# A helical minibinder for a Chitinophaga late embryogenesis abundant protein

Target sequence, from the Chitinophaga protein: MKVCEGTFRMTILAIAAAIALSSCSFFKTPEARLPGKLAIKVFNITPQRPALRVTGVYYNPNNYGFTFTGGELDLRLDTFYLGHVKLDTVMNIPAHATFTVPVIVEPDFAKLGNSGINMADSVQVSFSGTMAGKVGWFSKKIDIKYQGKHFLDISF

Starting binder, 92 residues: DEEEEREEEREMMLESLKMLLDFMKDILESNMKKLKKSKRSRENLAKLMRKIYRYAERVLEEVEDEEAREMVMEFIELLEELYMKFVRRLRQ

Co-folded model of the target and the binder:
């Protein structure tokens, strides 16, 4: 009986480890679901550093939730480098849920205005970087790359 | 000193309004060729200008200082002048 009891404990730990590893191994990258009109809020209007809040929309295709723990992104409008963003927000994302990630960037407005960006029509919005998340006690970083045409729906 | 803070706030507001005006001017200049070709593009930039007008009106509603109110009203006049200049250039 002692050998059988030790075997049960080892088997239970091995099953628990396999379940944890399998969950992390099958994690599907969140999908960008950015609308055709991309909302941009201009705030903290100062001469030096006006801020833009750009809200990304994503979908969790997994059958389980995860905790978004942050990330880093580089943003571009056409060829204009808008800025680098660090995200420190922590959010719990349910299974099969649409979720939003607000991103704040402080571009040079003088250079933005002179960039030749088609503010009257759609522009190519690009971003790349990483997102970080947790499922239980397992952490993972995911590479993100997005490119798409959007009308910039600017508000003040 | 309370008056010194008010002066700094007025200067910050003036510089911020100048930044918005310059931004709109630069956007109109950079997009002039598309604006001449496309009614949709003209409508979109007119909408952007109206949003800046609305922002200035909110600032005017909130500001009690008479000198600051005059600065906001001057900005609104400059924005209207920019719009009229823009409309005239589109008809050429």
């Amino acid at each position: 009986m002692k050998v059988c009891e030790g075997t049960f404990r080892m088997t239970i730990l091995a099953i628990a480890a396999a379940i944890a590893l399998s969950s992390c191994s099958f994690f599907k990258t969140p999908e960008a679901r950015l609308p055709g009109k991309l909302a941009i809020k201009v705030f903290n209007i100062t001469p030096q550093r006006p801020a833009l809040r750009v809200t990304g929309v994503y979908y969790n295709p997994n059958n389980y939730g995860f905790t978004f723990t942050g990330g880093e992104l580089d943003l571009r409008l056409d060829t204009f480098y808008l800025g680098h963003v660090k995200l420190d927000t922590v959010m719990n994302i349910p299974a099969h849920a649409t979720f939003t990630v607000p991103v704040i960037v402080e571009p040079d407005f003088a250079k933005l205005g002179n960039s030749g960006i088609n503010m009257a029509d759609s522009v190519q919005v690009s971003f790349s970087g990483t997102m970080a998340g947790k499922v239980g006690w397992f952490s993972k970083k995911i590479d993100i790359k997005y490119q798409g045409k959007h009308f910039l729906d600017i508000s003040f | 000193d309370e008056e010194e803070e008010r002066e700094e706030e007025r200067e910050m507001m003036l510089e911020s309004l100048k930044m918005l005006l310059d931004f709109m001017k630069d956007i109109l200049e950079s997009n002039m060729k598309k604006l001449k070709k496309s009614k949709r593009s003209r409508e979109n930039l007119a909408k952007l200008m109206r949003k800046i007008y609305r922002y200035a009106e909110r600032v005017l509603e909130e500001v009690e200082d008479e000198e600051a109110r005059e600065m906001v009203m001057e900005f609104i006049e400059l924005l209207e002048e920019l719009y009229m200049k823009f409309v005239r250039r589109l008809r050429q």

## The site

The binder's helix 1 runs from the target's Ile45 and Pro47, along the target helix bearing Phe109 and Gly113, to the loop around Met119. Binder helix 2 meets the target's Ala120 and its C-terminal stretch, Asp153 to Phe156.

All structures and binding outcomes here are computed, not measured. Each trial applies its swaps to the incumbent, the best design so far.

## Both helices and the target's C-terminus

In trial 1, the predicted effect of Asp26Ser + Ile52Asp on binding is negative. Binder Ser26 loses the aspartate's hydrogen bond to target Asn114, Asp52 only grazes target Phe156, and the pose shifts. A carboxylate is a poor partner for an aromatic ring, which may explain the loss. The starting design remains the incumbent.

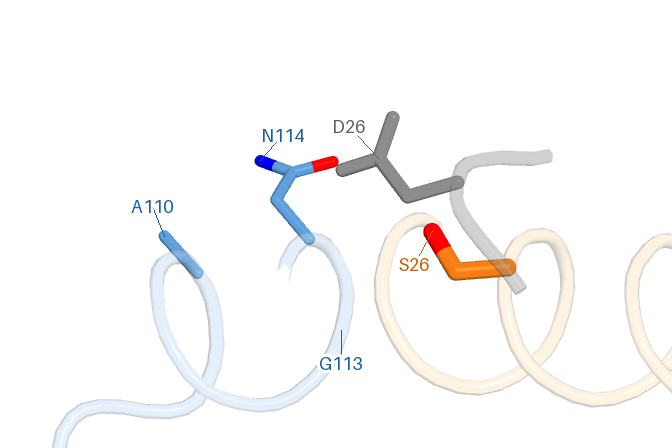
Asp26Ser near target Gly113 and Asn114, with the old side chain gray, the new one orange and target residues blue. These views use one predicted model apiece and draw its polar contacts as dashes; the discussion ignores those that don't recur across predictions.

Carrying Arg40Ser + Leu45Gln, the trial 2 design is predicted to bind more strongly, and it becomes the incumbent. Both new helix 2 residues make only glancing contact, and position 45 gives up packing on target Met119 and Ala120, so local contacts do not explain the gain. Helix 1 also resettles, with binder Glu9 and Met12 reaching target Gln48 and Met13 meeting Pro47.

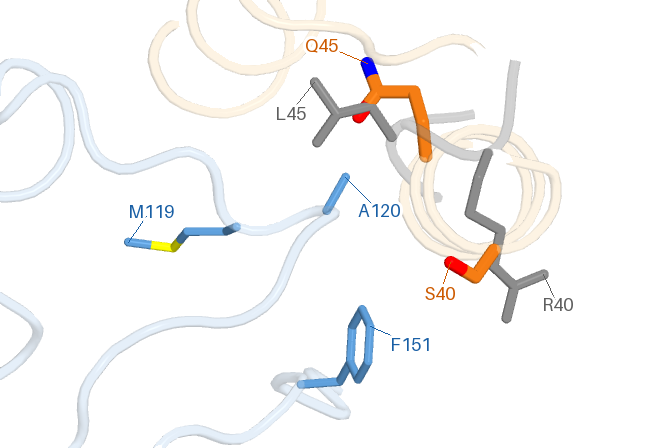
Arg40Ser + Leu45Gln beside target Met119, Ala120 and Phe151.

With Asp26Lys + Ser30Glu + Lys51Glu in place for trial 3, modelled binding is about the same, and the incumbent stays. Binder Lys26 gains a hydrogen bond to target Asn114, while Glu30 loses one to the target's Ile117 backbone. Position 51 gives up its salt bridge to target Asp153, but binder Lys47 forms one instead, perhaps compensating.

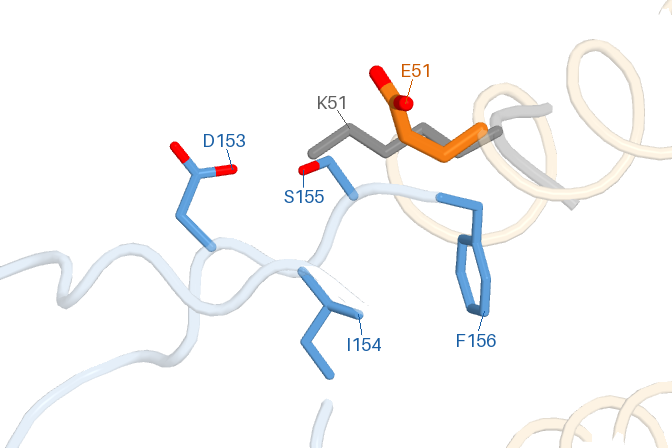
Lys51Glu beside target Asp153, Ile154, Ser155 and Phe156.

## Helix 1 from Gln48 to Phe109

In trial 4, Leu20Lys + Phe23Trp has a strongly negative effect on predicted binding and is dropped. Binder Leu20 packs on target Pro50 and Phe109, whereas Lys20 only hydrogen-bonds to target Asn44. Trp23 keeps target Phe109 and Leu112 and adds Val42 and Met119. Charge in a hydrophobic patch is a plausible cost, though the larger ring may also disturb the fit.

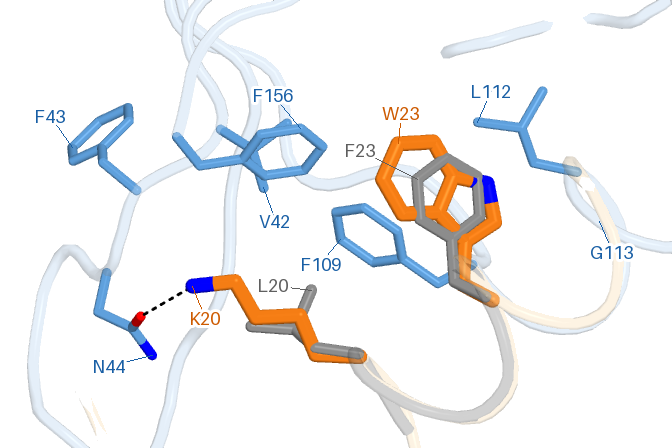
Leu20Lys + Phe23Trp among target Val42, Asn44, Phe109 and Leu112.

Carrying Met12Ala, the trial 5 binder is expected to bind much like the incumbent, which stays. Alanine packs on target Gln48 just as methionine does, suggesting that the long side chain adds little.

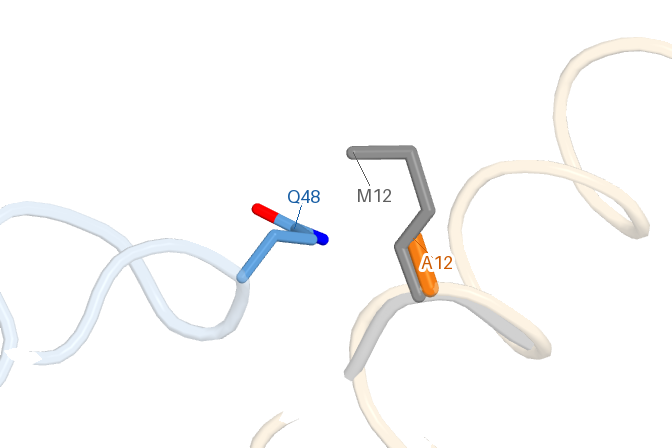
Met12Ala beside target Gln48.

With Leu20Met + Lys51Ile + Ile52Val in place for trial 6, predicted binding is again about level, and the swaps are not kept. Binder Met20 trades target Pro50 and Phe109 for Val42 and Phe156. Ile51 and Val52 both pack on that phenylalanine, although the salt bridge from position 51 is gone. Staying hydrophobic may be what makes the changes at 20 and 52 tolerable.

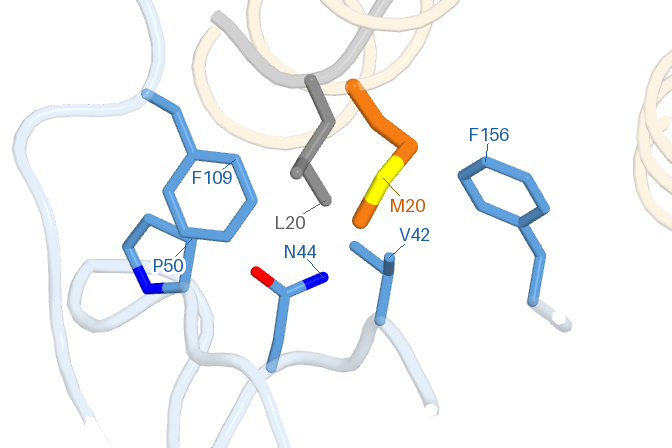
Leu20Met among target Val42, Pro50, Phe109 and Phe156.

In trial 7, the computed effect of Phe23Val + Ser41Phe + Arg58Tyr is strongly negative, and the incumbent stands. No reliable pose emerges. Valine probably cannot span target Phe109, Leu112 and Gly113 as binder Phe23 does. However, the trial also adds bulk near target Ala120 and replaces the arginine that hydrogen-bonds to the Phe156 backbone, so the cause is unresolved.

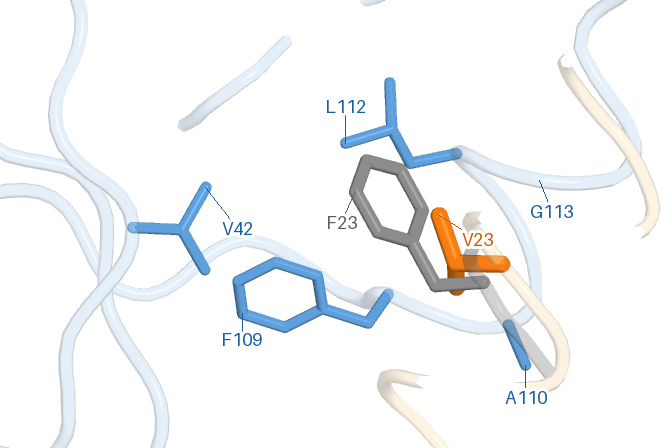
Phe23Val with target Phe109, Leu112 and Gly113.

## The loops at Pro47 and Gly116

Carrying Met13Arg + Gln45Asn + Arg58Met, the trial 8 design is predicted to be a weaker binder and is set aside. Binder Arg13 keeps target Pro47 and adds Gln48, while Asn45 remains marginal. Met58 has no lasting contact, and its side chain cannot replace arginine's hydrogen bond to the target's Phe156 backbone, a likely contributor.

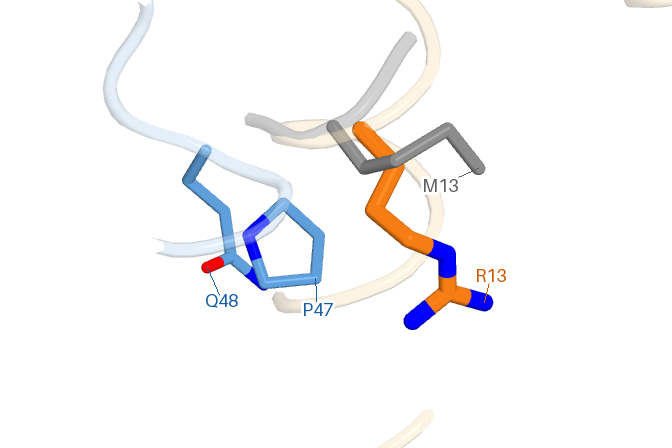
Met13Arg beside target Pro47 and Gln48.

With Asp26Pro + Ile27Gln in place for trial 9, modelled binding is weaker, so the incumbent stays. Binder Pro26 still touches target Gly113. Gln27 keeps its packing on target Met119 and adds hydrogen bonds to the Ile117 and Met119 backbones, but binder Ser30 and Asn31 lose theirs. The bonds may merely change hands, while proline probably strains the helix.

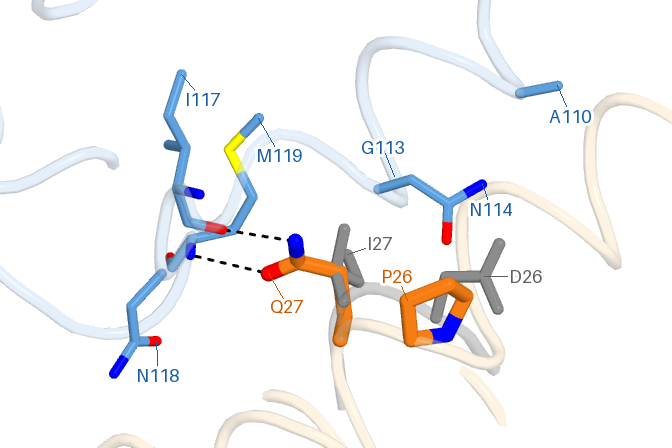
Asp26Pro + Ile27Gln near target Gly113, Ile117 and Met119.

In trial 10, the predicted effect of Met24Ala + Ser30Asn + Asn44Met is positive, giving a new incumbent. Binder Ala24 still touches target Phe156, and Phe23 now reaches it too. Asn30 hydrogen-bonds to the backbones of target Gly116 and Ile117, where serine reaches only Ile117. Met44 gives up a hydrogen bond to target Ala120 and packs on Ala120 and Phe151, a nonpolar pair that suits it. No single swap can take the credit.

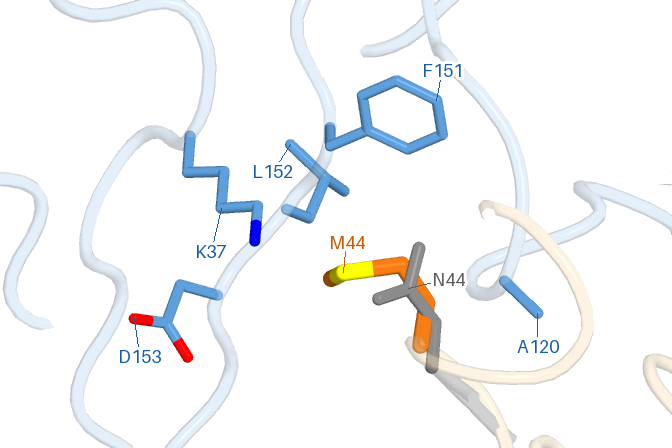
Asn44Met near target Ala120 and Phe151.

Carrying Ser16Asn + Asn30Gln + Gln45Phe, the trial 11 design is expected to bind far more weakly and is discarded. It has no trustworthy pose. All three side chains grow, so crowding is conceivable where binder position 16 meets target Gln48, 30 meets Gly116, or 45 approaches Ala120.

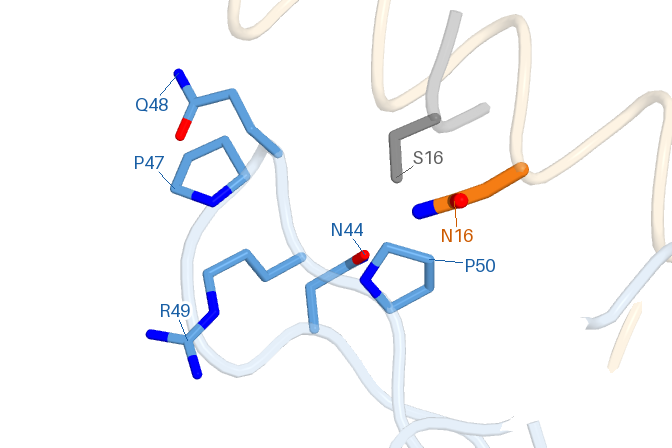
Ser16Asn near target Pro47, Gln48 and Pro50, with the variant laid onto the earlier design's pose.

## Around Met119 and Asp121

With Glu9Gln + Ser41Glu + Ile52Met in place for trial 12, predicted binding is far weaker, and the incumbent holds. Binder Gln9 loses a faint contact with target Gln48, and Met52 still packs on target Phe156. Glu41 gains a hydrogen bond to target Asn118 but sits close to Asp121, making repulsion between the two acids the leading suspect.

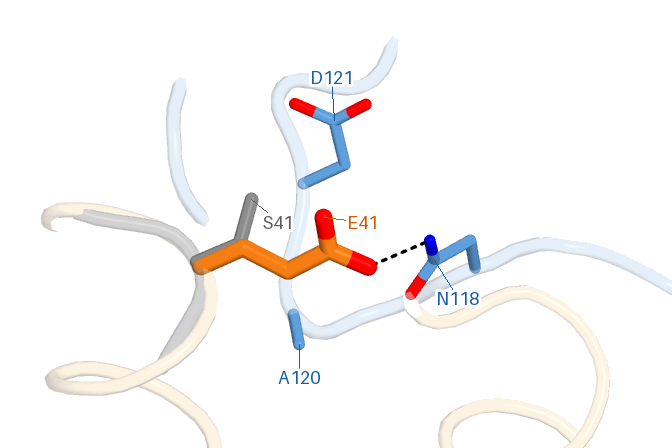
Ser41Glu beside target Asn118, Ala120 and Asp121.

In trial 13, Ile27Glu alone has a strongly negative effect on computed binding and is rejected. Binder Ile27 packs on target Met119, whereas the glutamate variant finds no convincing pose. Burying a charge against this hydrophobic surface is probably too costly.

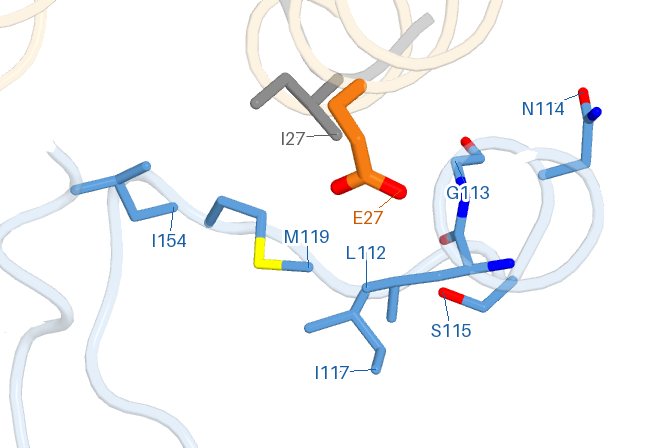
Ile27Glu near target Ile117, Met119 and Ile154, with the variant laid onto the earlier design's pose.

Carrying Asn30Ser + Ser40Arg, the trial 14 design is predicted to match the incumbent, which stays. Binder Ser30 loses the hydrogen bonds to target Gly116 and Ile117, while Arg40 packs on target Phe151. Both swaps restore starting residues, so either the two effects cancel or these positions contributed little to the earlier gains.

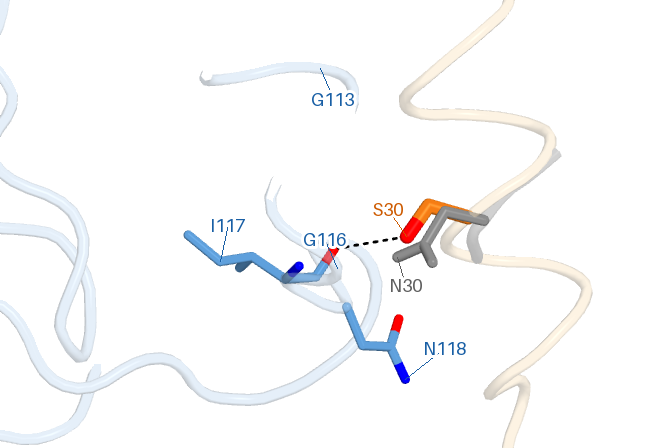
Asn30Ser beside target Gly113, Gly116 and Ile117.

With Ile27Leu in place for trial 15, modelled binding is stronger, and this design becomes the incumbent. Isoleucine packs only on target Met119, but leucine also reaches Ile117 and Ile154. Binder Phe23 gains Ile117 as well. Branching one carbon farther from the backbone appears to fit this hydrophobic cluster better.

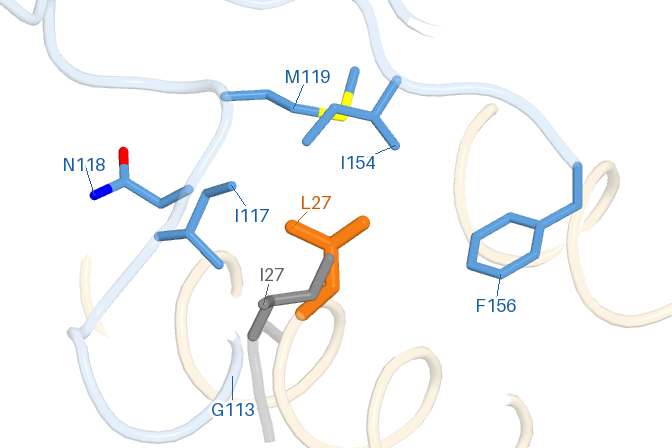
Ile27Leu among target Ile117, Met119 and Ile154.

In trial 16, the predicted effect of Asn31Tyr is negative, and it is not kept. Binder Tyr31 retains a hydrogen bond to the target's Met119 backbone and shifts its packing from Asn118 to Met119 and Ala120. Binder Phe23 and Leu27, however, both lose target Ile117, and Asn30 loses its bond to target Gly113. The ring may displace the loop enough to outweigh the new contacts.

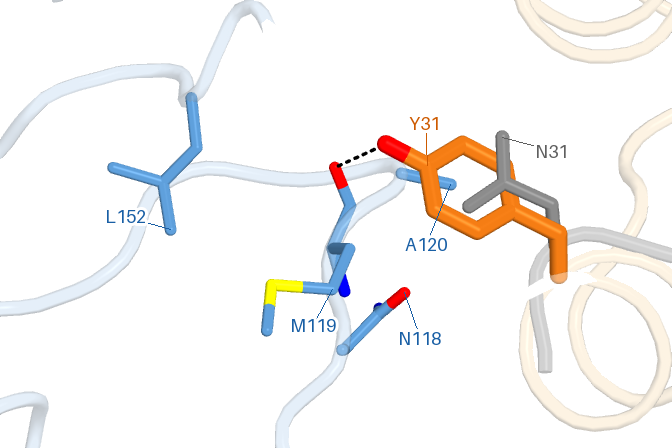
Asn31Tyr beside target Asn118, Met119 and Ala120.

## The resulting interface

The best design is that of trial 15, carrying Met24Ala + Ile27Leu + Ser30Asn + Arg40Ser + Asn44Met + Leu45Gln. It has a confidently modelled interface and is predicted to bind far better than the starting design.

Final sequence: DEEEEREEEREMMLESLKMLLDFAKDLLENNMKKLKKSKSSREMQAKLMRKIYRYAERVLEEVEDEEAREMVMEFIELLEELYMKFVRRLRQ

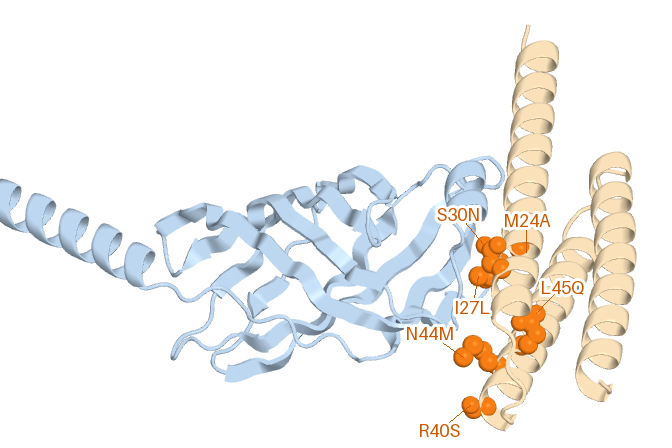
The whole final complex, with the target pale blue, the binder pale orange and side chains that differ from the start as orange spheres.

## What the target wants

The predictions favor a hydrophobic face on binder helix 1. Leu20 and Phe23 cover the patch around target Phe109, and Leu27 meets target Ile117, Met119 and Ile154. Position 27 has the cleanest evidence, with leucine preferred to isoleucine and glutamate strongly disfavored. On helix 2, binder Met44 and Leu48 pack on target Met119, while Ile52 and Tyr55 cover Phe156.

At the rim, the models favor compact polar residues, notably binder Asn31 against the target's loop backbone, and suggest keeping Arg58 for the Phe156 backbone. Binder positions 12, 30, 40 and 51 look more forgiving.

Besides Glu27, the predictions argue against tyrosine at binder position 31. Evidence from combined swaps is less certain, but it discourages charge at 20 or 52, resizing Phe23, proline at 26, and an acid at 41 beside target Asp121.